# Design review: an antibody Fv against 4-carboxymuconolactone decarboxylase

The target was 4-carboxymuconolactone decarboxylase from Actinomycetes, or possibly one domain of it.

Target sequence: MGDLERGRAKYDEVYGEGAADRLLAALDGWGSDIGRYGVEFNFGEIYSRPGLDLRQRQIASIAALVTLGGVEPQLTGHIKAGLNVGLSPTEIVETIIHCVQYAGFPRTINAINVAKKVFQERGVT

The site was a surface of helices and loops, approached by an antibody Fv of 232 residues.

Starting design: VH: DVKLVESGGGLVKLGGSLKLSCAASGFTFNDGYMSWVRQTPEKRLELVATIDLYLGLKYHPDTMKGRFTISRDNAKNTLYLQMSSLKSEDTALYYCARNYGNGWLYLAYWGQGTTLTVSS VL: DVVMTQTPLSLPVSLGDPASISCRSSQSFLSSDLLRLIHWYLQKPGQSPKLLIYKLSNRASGVPDKFSGSGSGTDFTLKISRVEAEDQGVYFCSQSRGFQITFGGGTKLEIK

Structure prediction before any mutation:
């Protein structure tokens, strides 16, 4: 289904150098297949498609996770990745606000609070 | 035609305070990012602070936090830098700069700068 | 946190000769999307810095096509095909990854 080598490279583009190895090491053991599937499919296939660039993909990913709700660890990671690929804090805030139309206020407020924590770690207030 | 004019620099004693201003014209002062960048006597460029003109989100590097505060007054088309607890290493030429209005953080427009000298 | 290191610090060049300025980052920029976070500025004598190259290789408005930027990984290069007197000044590389703008130490280009 996916390409692990391409997936590891793309994962590192999105999350930073060495990130794929750390993810896979953290999931080593009885959980390792889901980590491998995620890297090779989500990043080796989906994120590697040419139709959107990484900034556009991070906007889409953040919006999807805000709307899904209840996945604040994954949302945190993708907001950090958004800054890493060059999204501005403003673009991230506007992406979250845009979601209120579909996600409702509780999920959107939760997402704002996640962004606030990430921004504080990066010196944005 | 974008124009940025800094003012308010001068000679200040160690531990003192000073507020810099940047008068802006030639664009709508309600979106995009603006920054203060200083140039040391050794000619190094250092980011001092950045602010989003619409949302007011502010960034200060760790070395500037607590002592320097960026702000703006959109009604006056003016950017500010409030500085306190000044140290000798804060002696520099302070530039006001603006990114393109597209969310990217490269600085397309720069003012002429205003000089801060911190003396004992 | 991304440190940008420029070489050389001083670059004397004969009029009409090519020039090359190197910039190295402490963190890798592994793809074309990430390389768009690399920029160059020129500060001519007595003037403010001006944007020269943005997003690795795009010339800012009014910048002649003798200027070109390139690079990958941690290594970036600004090239000037024919140096003229008006090209004198200090060249700075820069990165904007993670909302933090950091600059290289500068390369002073002079006609010898």
């Amino acid at each position: 289904m996916g390409d692990l080598e391409r997936g590891r490279a793309k994962y590192d583009e999105v999350y930073g150098e060495g990130a794929a190895d750390r993810l896979l090491a953290a999931l080593d053991g009885w959980g390792s297949d889901i980590g491998r599937y995620g890297v090779e499919f989500n990043f080796g296939e989906i994120y590697s498609r040419p139709g959107l660039d990484l900034r556009q993909r991070q906007i889409a990913s953040i919006a999807a996770l805000v709307t899904l709700g209840g996945v604040e660890p994954q949302l945190t990671g993708h907001i950090k990745a958004g800054l890493n690929v060059g999204l501005s804090p403003t673009e991230i805030v506007e992406t979250i606000i845009h979601c209120v139309q579909y996600a409702g206020f509780p999920r959107t407020i939760n997402a704002i609070n996640v962004a606030k924590k990430v921004f504080q770690e990066r010196g944005v207030t | 035609d974008v124009k940025l004019v800094e003012s308010g620099g001068g000679l200040v004693k160690l531990g003192g305070s000073l507020k810099l201003s940047c008068a802006a014209s030639g664009f709508t002062f309600n979106d995009g990012y603006m920054s203060w960048v200083r140039q040391t006597p050794e000619k190094r460029l250092e980011l001092v602070a950045t602010i989003d003109l619409y949302l007011g989100l502010k960034y200060h590097p760790d070395t500037m936090k607590g002592r320097f505060t960026i702000s703006r007054d959109n009604a006056k088309n003016t950017l500010y830098l409030q500085m306190s607890s000044l140290k000798s290493e804060d002696t520099a030429l302070y530039y006001c700069a603006r990114n393109y209005g597209n969310g990217w953080l490269y600085l397309a427009y720069w003012g002429q700068g205003t000089t801060l000298t911190v003396s004992s | 946190d991304v440190v940008m290191t420029q070489t050389p610090l001083s670059l004397p060049v004969s009029l009409g000769d090519p020039a090359s300025i190197s910039c190295r980052s402490s963190q890798s920029f592994l793809s074309s999307d990430l390389l768009r976070l690399i920029h160059w500025y020129l500060q001519k004598p007595g003037q403010s810095p001006k944007l020269l190259i943005y997003k690795l290789s795009n010339r800012a408005s009014g910048v002649p096509d003798k200027f070109s930027g390139s690079g990958s990984g941690t290594d970036f290069t600004l090239k000037i095909s024919r140096v003229e007197a008006e090209d004198q000044g200090v060249y700075f590389c820069s990165q904007s990854r993670g909302f933090q703008i950091t600059f290289g130490g500068g390369t002073k280009l002079e006609i010898k």

Binder residues carry H: for the heavy chain or L: for the light chain, and target residues have no prefix. Numbering is sequential along each chain and follows no antibody scheme. All structures and binding outcomes here were computed, and none was measured.

At the start, CDR-H1 and CDR-H2 covered a helical patch at Pro89, Thr90 and Val93, while the backbones of H:Lys58 and H:His60 paired with the target's C-terminal tail at Thr125 and Gly123. CDR-L1 faced a more charged region around Glu13, Asp53, Leu54 and Arg55. CDR-L3 reached Leu83, Asn84, Pro89 and Val124.

## 1. H:Y54D + H:N102G + L:S31N

Against the starting design, H:Y54D + H:N102G + L:S31N lost heavily on predicted binding. Beforehand, L:Ser31 had rested against Glu13, H:Tyr54 had only grazed Glu94, and H:Asn102 had made no lasting contact. The candidate could not be placed reliably on the target. An aspartate near Glu94 may have brought repulsion, and glycine may have loosened CDR-H3, but the substitutions could not be judged separately. The starting design remained the parent.

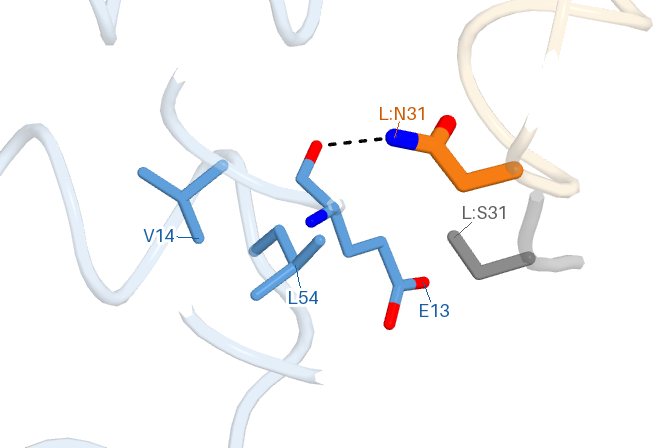
L:S31N is shown near Glu13, Val14 and Leu54, with the old side chain gray, the new one orange and target residues blue. Throughout, dashed lines are the polar contacts of just the one model drawn; a bond that most other predictions lack is treated as absent in the text.

## 2. L:D33E

L:D33E pushed predicted binding upward. In CDR-L1, both aspartate and glutamate lay against Asp53 and Leu54 and hydrogen-bonded to the Leu54 backbone, although glutamate sat near the negative charge of Glu13 as well as Asp53. New hydrogen bonds joined the L:Ser28 backbone to Glu17 and L:Arg97 to the Glu13 backbone. L:Arg36 lost its salt bridge to Asp53 but also its closeness to the like-charged Arg55.

The extra methylene may have let the loop settle better while keeping its hold on Leu54. This candidate became the parent.

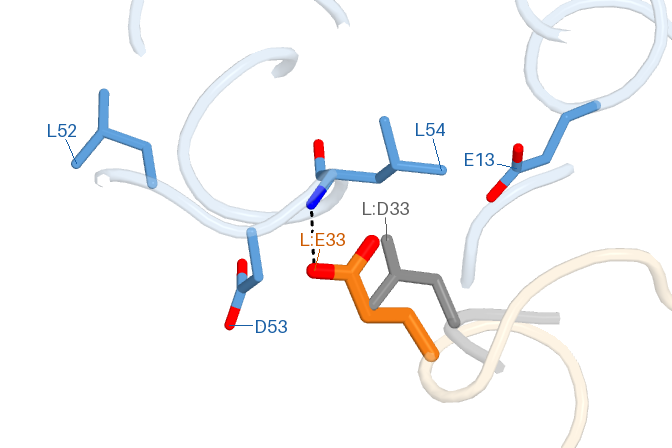
L:D33E is shown with target residues Glu13, Asp53 and Leu54.

## 3. L:R97L

Relative to the parent, L:R97L was predicted to disfavor complex formation. The CDR-L3 arginine had hydrogen-bonded to Asn84 and the Glu13 backbone. Leucine still touched Asn84, but its hydrocarbon side chain could form neither bond. The bonds from L:Ser28 to Glu17 and from H:Tyr33 to the Thr90 backbone also disappeared. These polar losses probably explained the decline, and the arginine was kept.

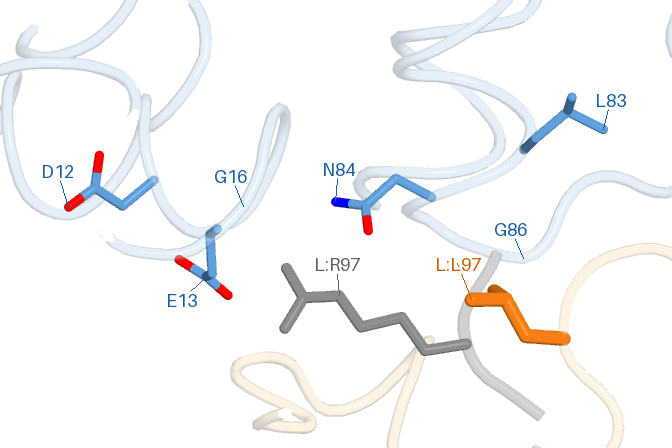
L:R97L is shown with target residues including Glu13, Leu83 and Asn84.

## 4. H:Y59F + L:S28G + L:E33Y

H:Y59F + L:S28G + L:E33Y sharply lowered computed affinity. In CDR-H2, phenylalanine preserved the packing against Arg122, Gly123 and Val124. In CDR-L1, L:Gly28 only brushed Glu17, without the earlier backbone hydrogen bond. L:Tyr33 spread onto Arg55 and Val85 and hydrogen-bonded to both, but gave up the bond to the Leu54 backbone. L:Arg97 also lost its bond to Glu13.

The contacts pointed toward CDR-L1 as the cause, although no substitution was isolated. The parent stood.

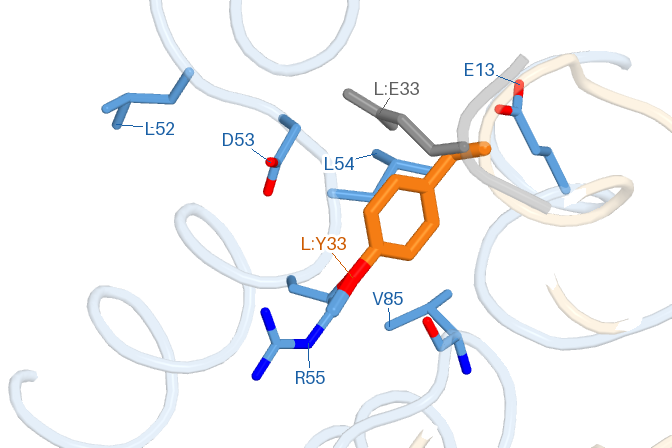
L:E33Y is shown with target residues including Asp53, Leu54, Arg55 and Val85.

## 5. L:E33V

The modelled effect of L:E33V on binding was strongly detrimental. The short, branched valine touched Asp53 and Arg55 but lost both the packing and the hydrogen bond at Leu54. The bonds from L:Ser28 and L:Arg97 that had arrived with glutamate vanished too. Removing an acid beside Asp53 and restoring the L:Arg36 salt bridge did not compensate, which suggested that the hold on Leu54 mattered more than local charge. Glutamate stayed.

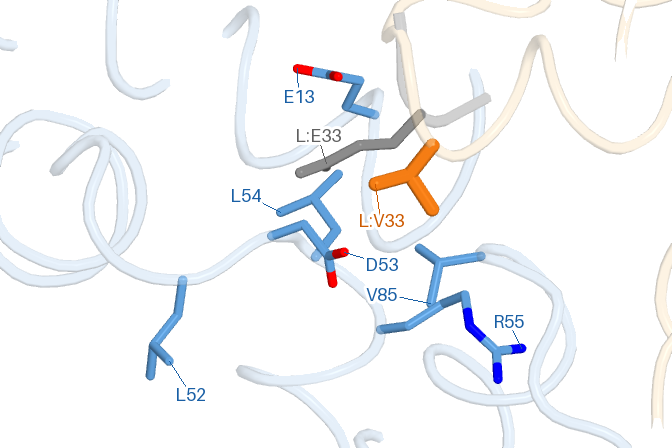
L:E33V is shown with target residues including Asp53, Leu54 and Arg55.

## 6. H:D52N

Predicted affinity for the H:D52N candidate fell steeply. In the parent, this CDR-H2 aspartate sat against Thr90 and hydrogen-bonded to it, whereas asparagine gave no dependable complex. The two side chains are nearly the same size, so the likely difference was the carboxylate, a stronger acceptor for a threonine hydroxyl than a neutral amide. The substitution was dropped.

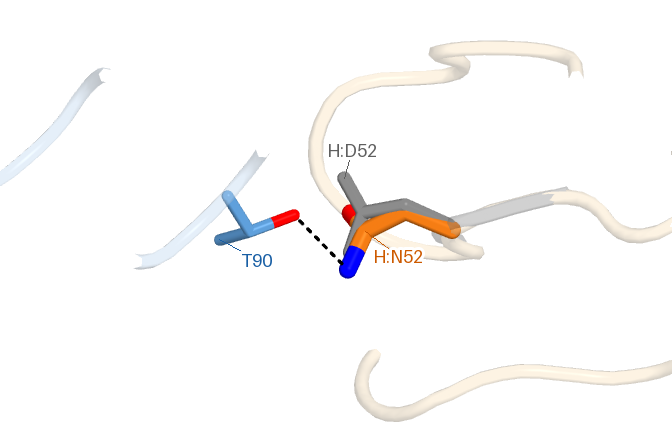
H:D52N is shown beside target residue Thr90.

## 7. H:G103Q + L:S32E + L:L34I

Against the parent, H:G103Q + L:S32E + L:L34I won on predicted binding. In CDR-L1, L:Leu34 had leaned on Glu13 and Val85, and isoleucine shifted that contact to Asn84 and Val85. L:Glu32, like the serine before it, had no consistent partner. In CDR-H3, H:Gln103 remained peripheral, skimming Arg55 and Glu91.

Nearby, L:Leu30 gained packing against Glu17, as did L:Glu33 against Arg55. H:Leu57 lost touch with Phe119, and H:Tyr33 traded its Ser88 contact and its bond to the Thr90 backbone for packing against Thr90. A better-seated CDR-L1 was a plausible explanation, but no single substitution could take the credit. All three were carried forward in the new parent.

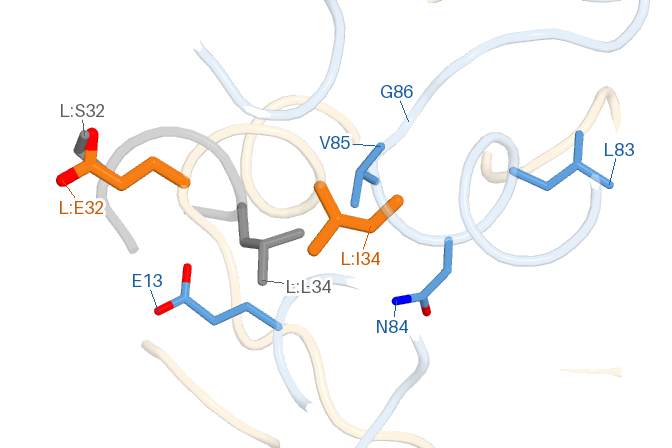
L:L34I and L:S32E are shown with target residues including Glu13, Asn84 and Val85.

## 8. L:E33W

Relative to the new parent, L:E33W strongly disfavored modelled complex formation. Tryptophan kept contact with Asp53 and Arg55 but neither touched Leu54 nor bonded to its backbone. Added heavy-chain contacts with Ser88, Thr90 and Val124 did not make up the difference. As with tyrosine and valine, the decline accompanied loss of the Leu54 bond, which a carboxylate seemed best able to make. The parent was retained.

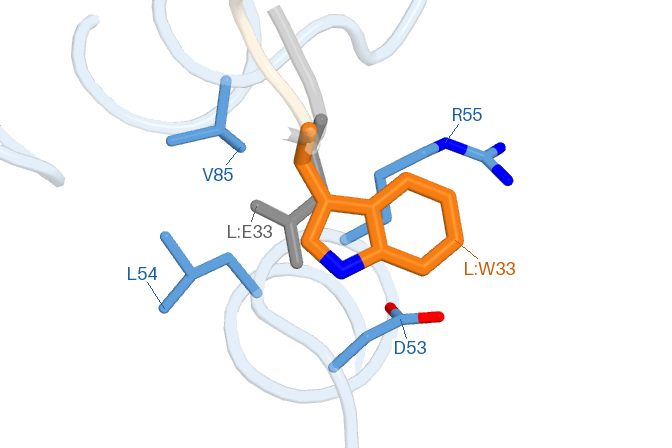
L:E33W is shown with target residues Asp53, Leu54, Arg55 and Val85.

## 9. H:D52Q

H:D52Q greatly lowered computed affinity. The aspartate had hydrogen-bonded to Thr90, and with glutamine the Fv had no trustworthy placement. Glutamine both removes the charge and adds length. Because the shorter asparagine had also fared badly, loss of the carboxylate was the simplest shared explanation. Aspartate stayed.

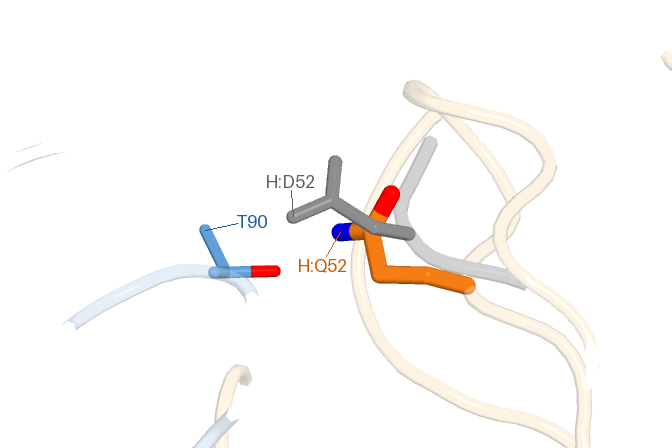
H:D52Q is shown beside target residue Thr90.

## 10. L:L30K

The predicted effect of L:L30K on binding was detrimental. The CDR-L1 leucine had lain across Asp12, Glu13 and Glu17. Despite its complementary charge, lysine formed no salt bridge and made only glancing contact with Glu13. L:Ser28 also lost its hydrogen bond to Glu17. This acidic patch apparently served as a packing surface, which leucine covered better than a flexible, readily solvated lysine. The parent was unchanged.

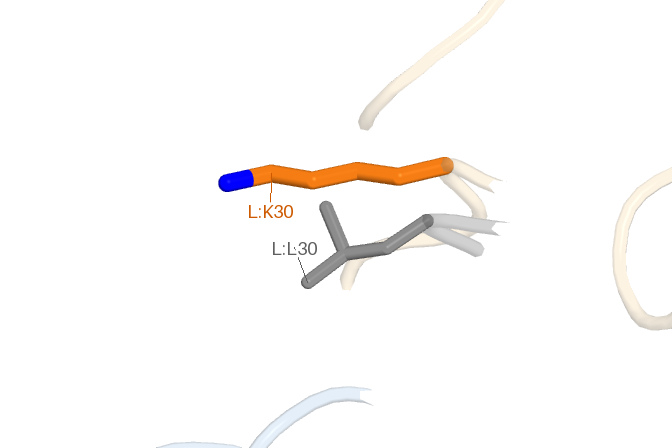
L:L30K is shown with the old binder laid onto the new pose and no target residue close enough to draw.

## 11. H:D52N + L:L30S + L:R97K

Predicted affinity for H:D52N + L:L30S + L:R97K dropped far below the parent's. No reliable complex emerged, so only the old contacts could be read. H:Asp52 had bonded to Thr90, L:Leu30 had covered the acidic patch, and L:Arg97 by now only grazed Leu83 and Asn84. Serine offers little packing surface, while lysine preserves arginine's charge. H:D52N had been damaging alone in an earlier parent and may have sufficed here. None of the three was kept.

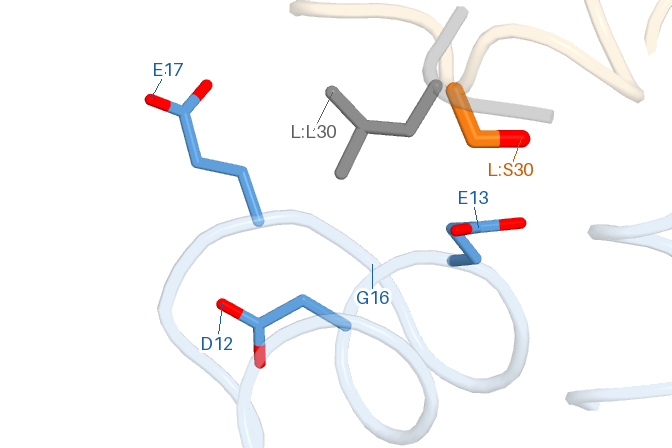
L:L30S is shown laid onto the parent's pose, near target residues Asp12, Glu13, Gly16 and Glu17.

## 12. L:S31A

L:S31A pushed modelled binding sharply downward. The CDR-L1 serine had made only faint contact with Glu13, Leu54 and Val85. Alanine gained a hydrogen bond to Glu13 through its backbone, and L:Arg97 regained its bond to that residue. However, L:Leu30 came away from Asp12 and Glu17, and L:Glu33 from Arg55. The serine hydroxyl may have supported the loop's shape, but the contacts did not explain so large a loss. Serine was retained.

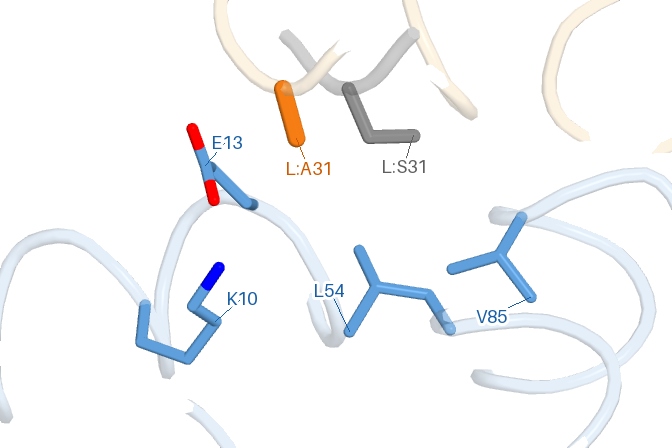
L:S31A is shown with target residues Lys10, Glu13, Leu54 and Val85.

## 13. H:L57R

Relative to the parent, H:L57R was predicted to disfavor complex formation severely. The CDR-H2 leucine had rested on Pro89, in a largely nonpolar area near Val93, Phe119 and Val124. The arginine candidate had no well-defined position on the target. A long, charged side chain was probably costly to accommodate there, and leucine stayed.

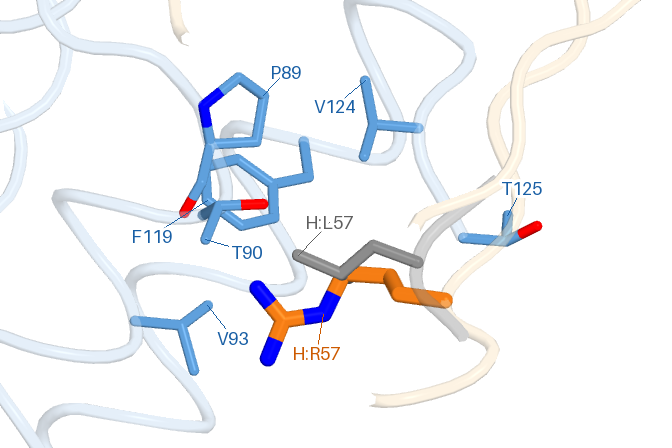
H:L57R is shown laid onto the parent's pose, near target residues including Pro89, Val93, Phe119 and Val124.

## 14. H:K58N

H:K58N lowered computed affinity by a wide margin. This CDR-H2 lysine had paired with Thr125 backbone to backbone, and the candidate yielded no credible complex. Asparagine could in principle make the same bond, so the contacts left the result unexplained. Its different backbone preferences may have disturbed the strand. The parent stood.

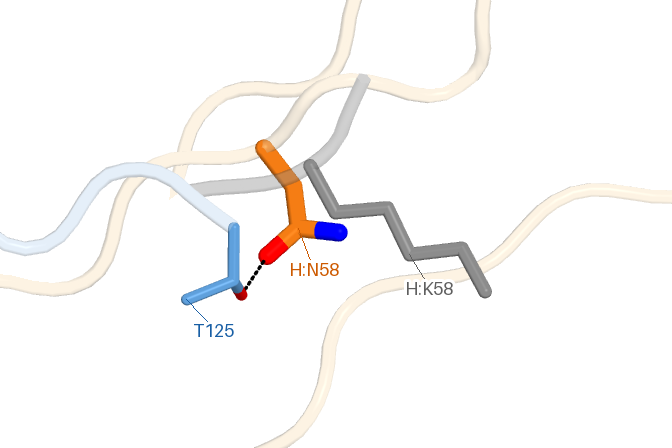
H:K58N is shown beside target residue Thr125.

## 15. H:L55G + H:L57F + L:S31D

The modelled effect of H:L55G + H:L57F + L:S31D on binding was highly detrimental. H:Leu55 had covered Thr90 and Val93, H:Leu57 had met Pro89, and L:Ser31 had lain near Glu13. The candidate's placement was too uncertain to give new contacts. Glycine removed a nonpolar side chain, phenylalanine added bulk, and aspartate brought a like charge toward Glu13, so any of them could have contributed. None was carried forward.

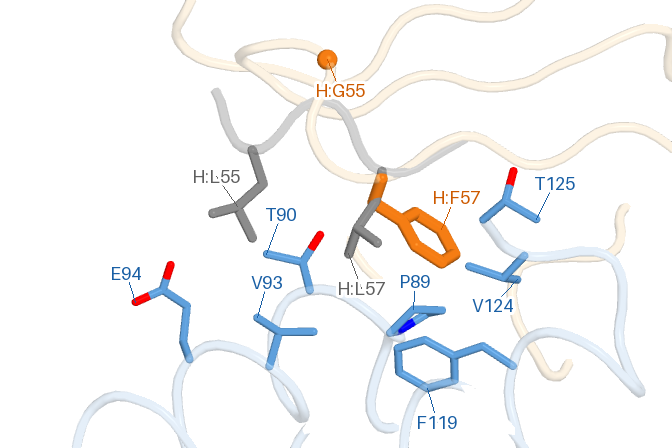
H:L57F and H:L55G are shown laid onto the parent's pose, near target residues including Pro89, Thr90 and Val93.

## The resulting design

Candidate 7 was the best overall, differing from the start by H:G103Q + L:S32E + L:D33E + L:L34I. Its predicted binding was far better than the starting design's, and its interface was modelled with moderate confidence.

Final design: VH: DVKLVESGGGLVKLGGSLKLSCAASGFTFNDGYMSWVRQTPEKRLELVATIDLYLGLKYHPDTMKGRFTISRDNAKNTLYLQMSSLKSEDTALYYCARNYGNQWLYLAYWGQGTTLTVSS VL: DVVMTQTPLSLPVSLGDPASISCRSSQSFLSEEILRLIHWYLQKPGQSPKLLIYKLSNRASGVPDKFSGSGSGTDFTLKISRVEAEDQGVYFCSQSRGFQITFGGGTKLEIK

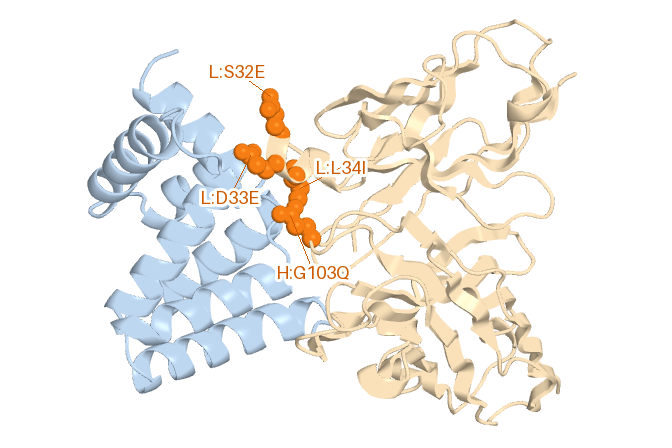
The whole final complex is shown with the target pale blue, the binder pale orange and the side chains that differ from the start as orange spheres.

## What this target wants from a binder

On the heavy chain, the predictions favored a short carboxylate at H:Asp52 to bond with Thr90, surrounded by the aromatic H:Tyr33 and aliphatic H:Leu55 and H:Leu57 over Pro89, Thr90 and Val93. The target's tail was held by the backbones of H:Lys58 and H:His60, with the H:Tyr59 ring against Gly123 and Val124.

On the light chain, they favored glutamate at L:33 to reach the Leu54 backbone, leucine at L:30 across the acidic patch, and a small hydroxyl side chain at L:Ser31. Arginine was preferred to leucine at L:97. L:Ile34, against Asn84 and Val85, was supported only in combination with L:Glu32 and H:Gln103.

The predictions argued against amides at H:52, arginine at H:57, asparagine at H:58, alanine at L:31, and valine or aromatic rings at L:33. They also cautioned against choosing by charge alone, since lysine at L:30 did worse beside acidic residues while glutamate at L:33 did best beside Asp53.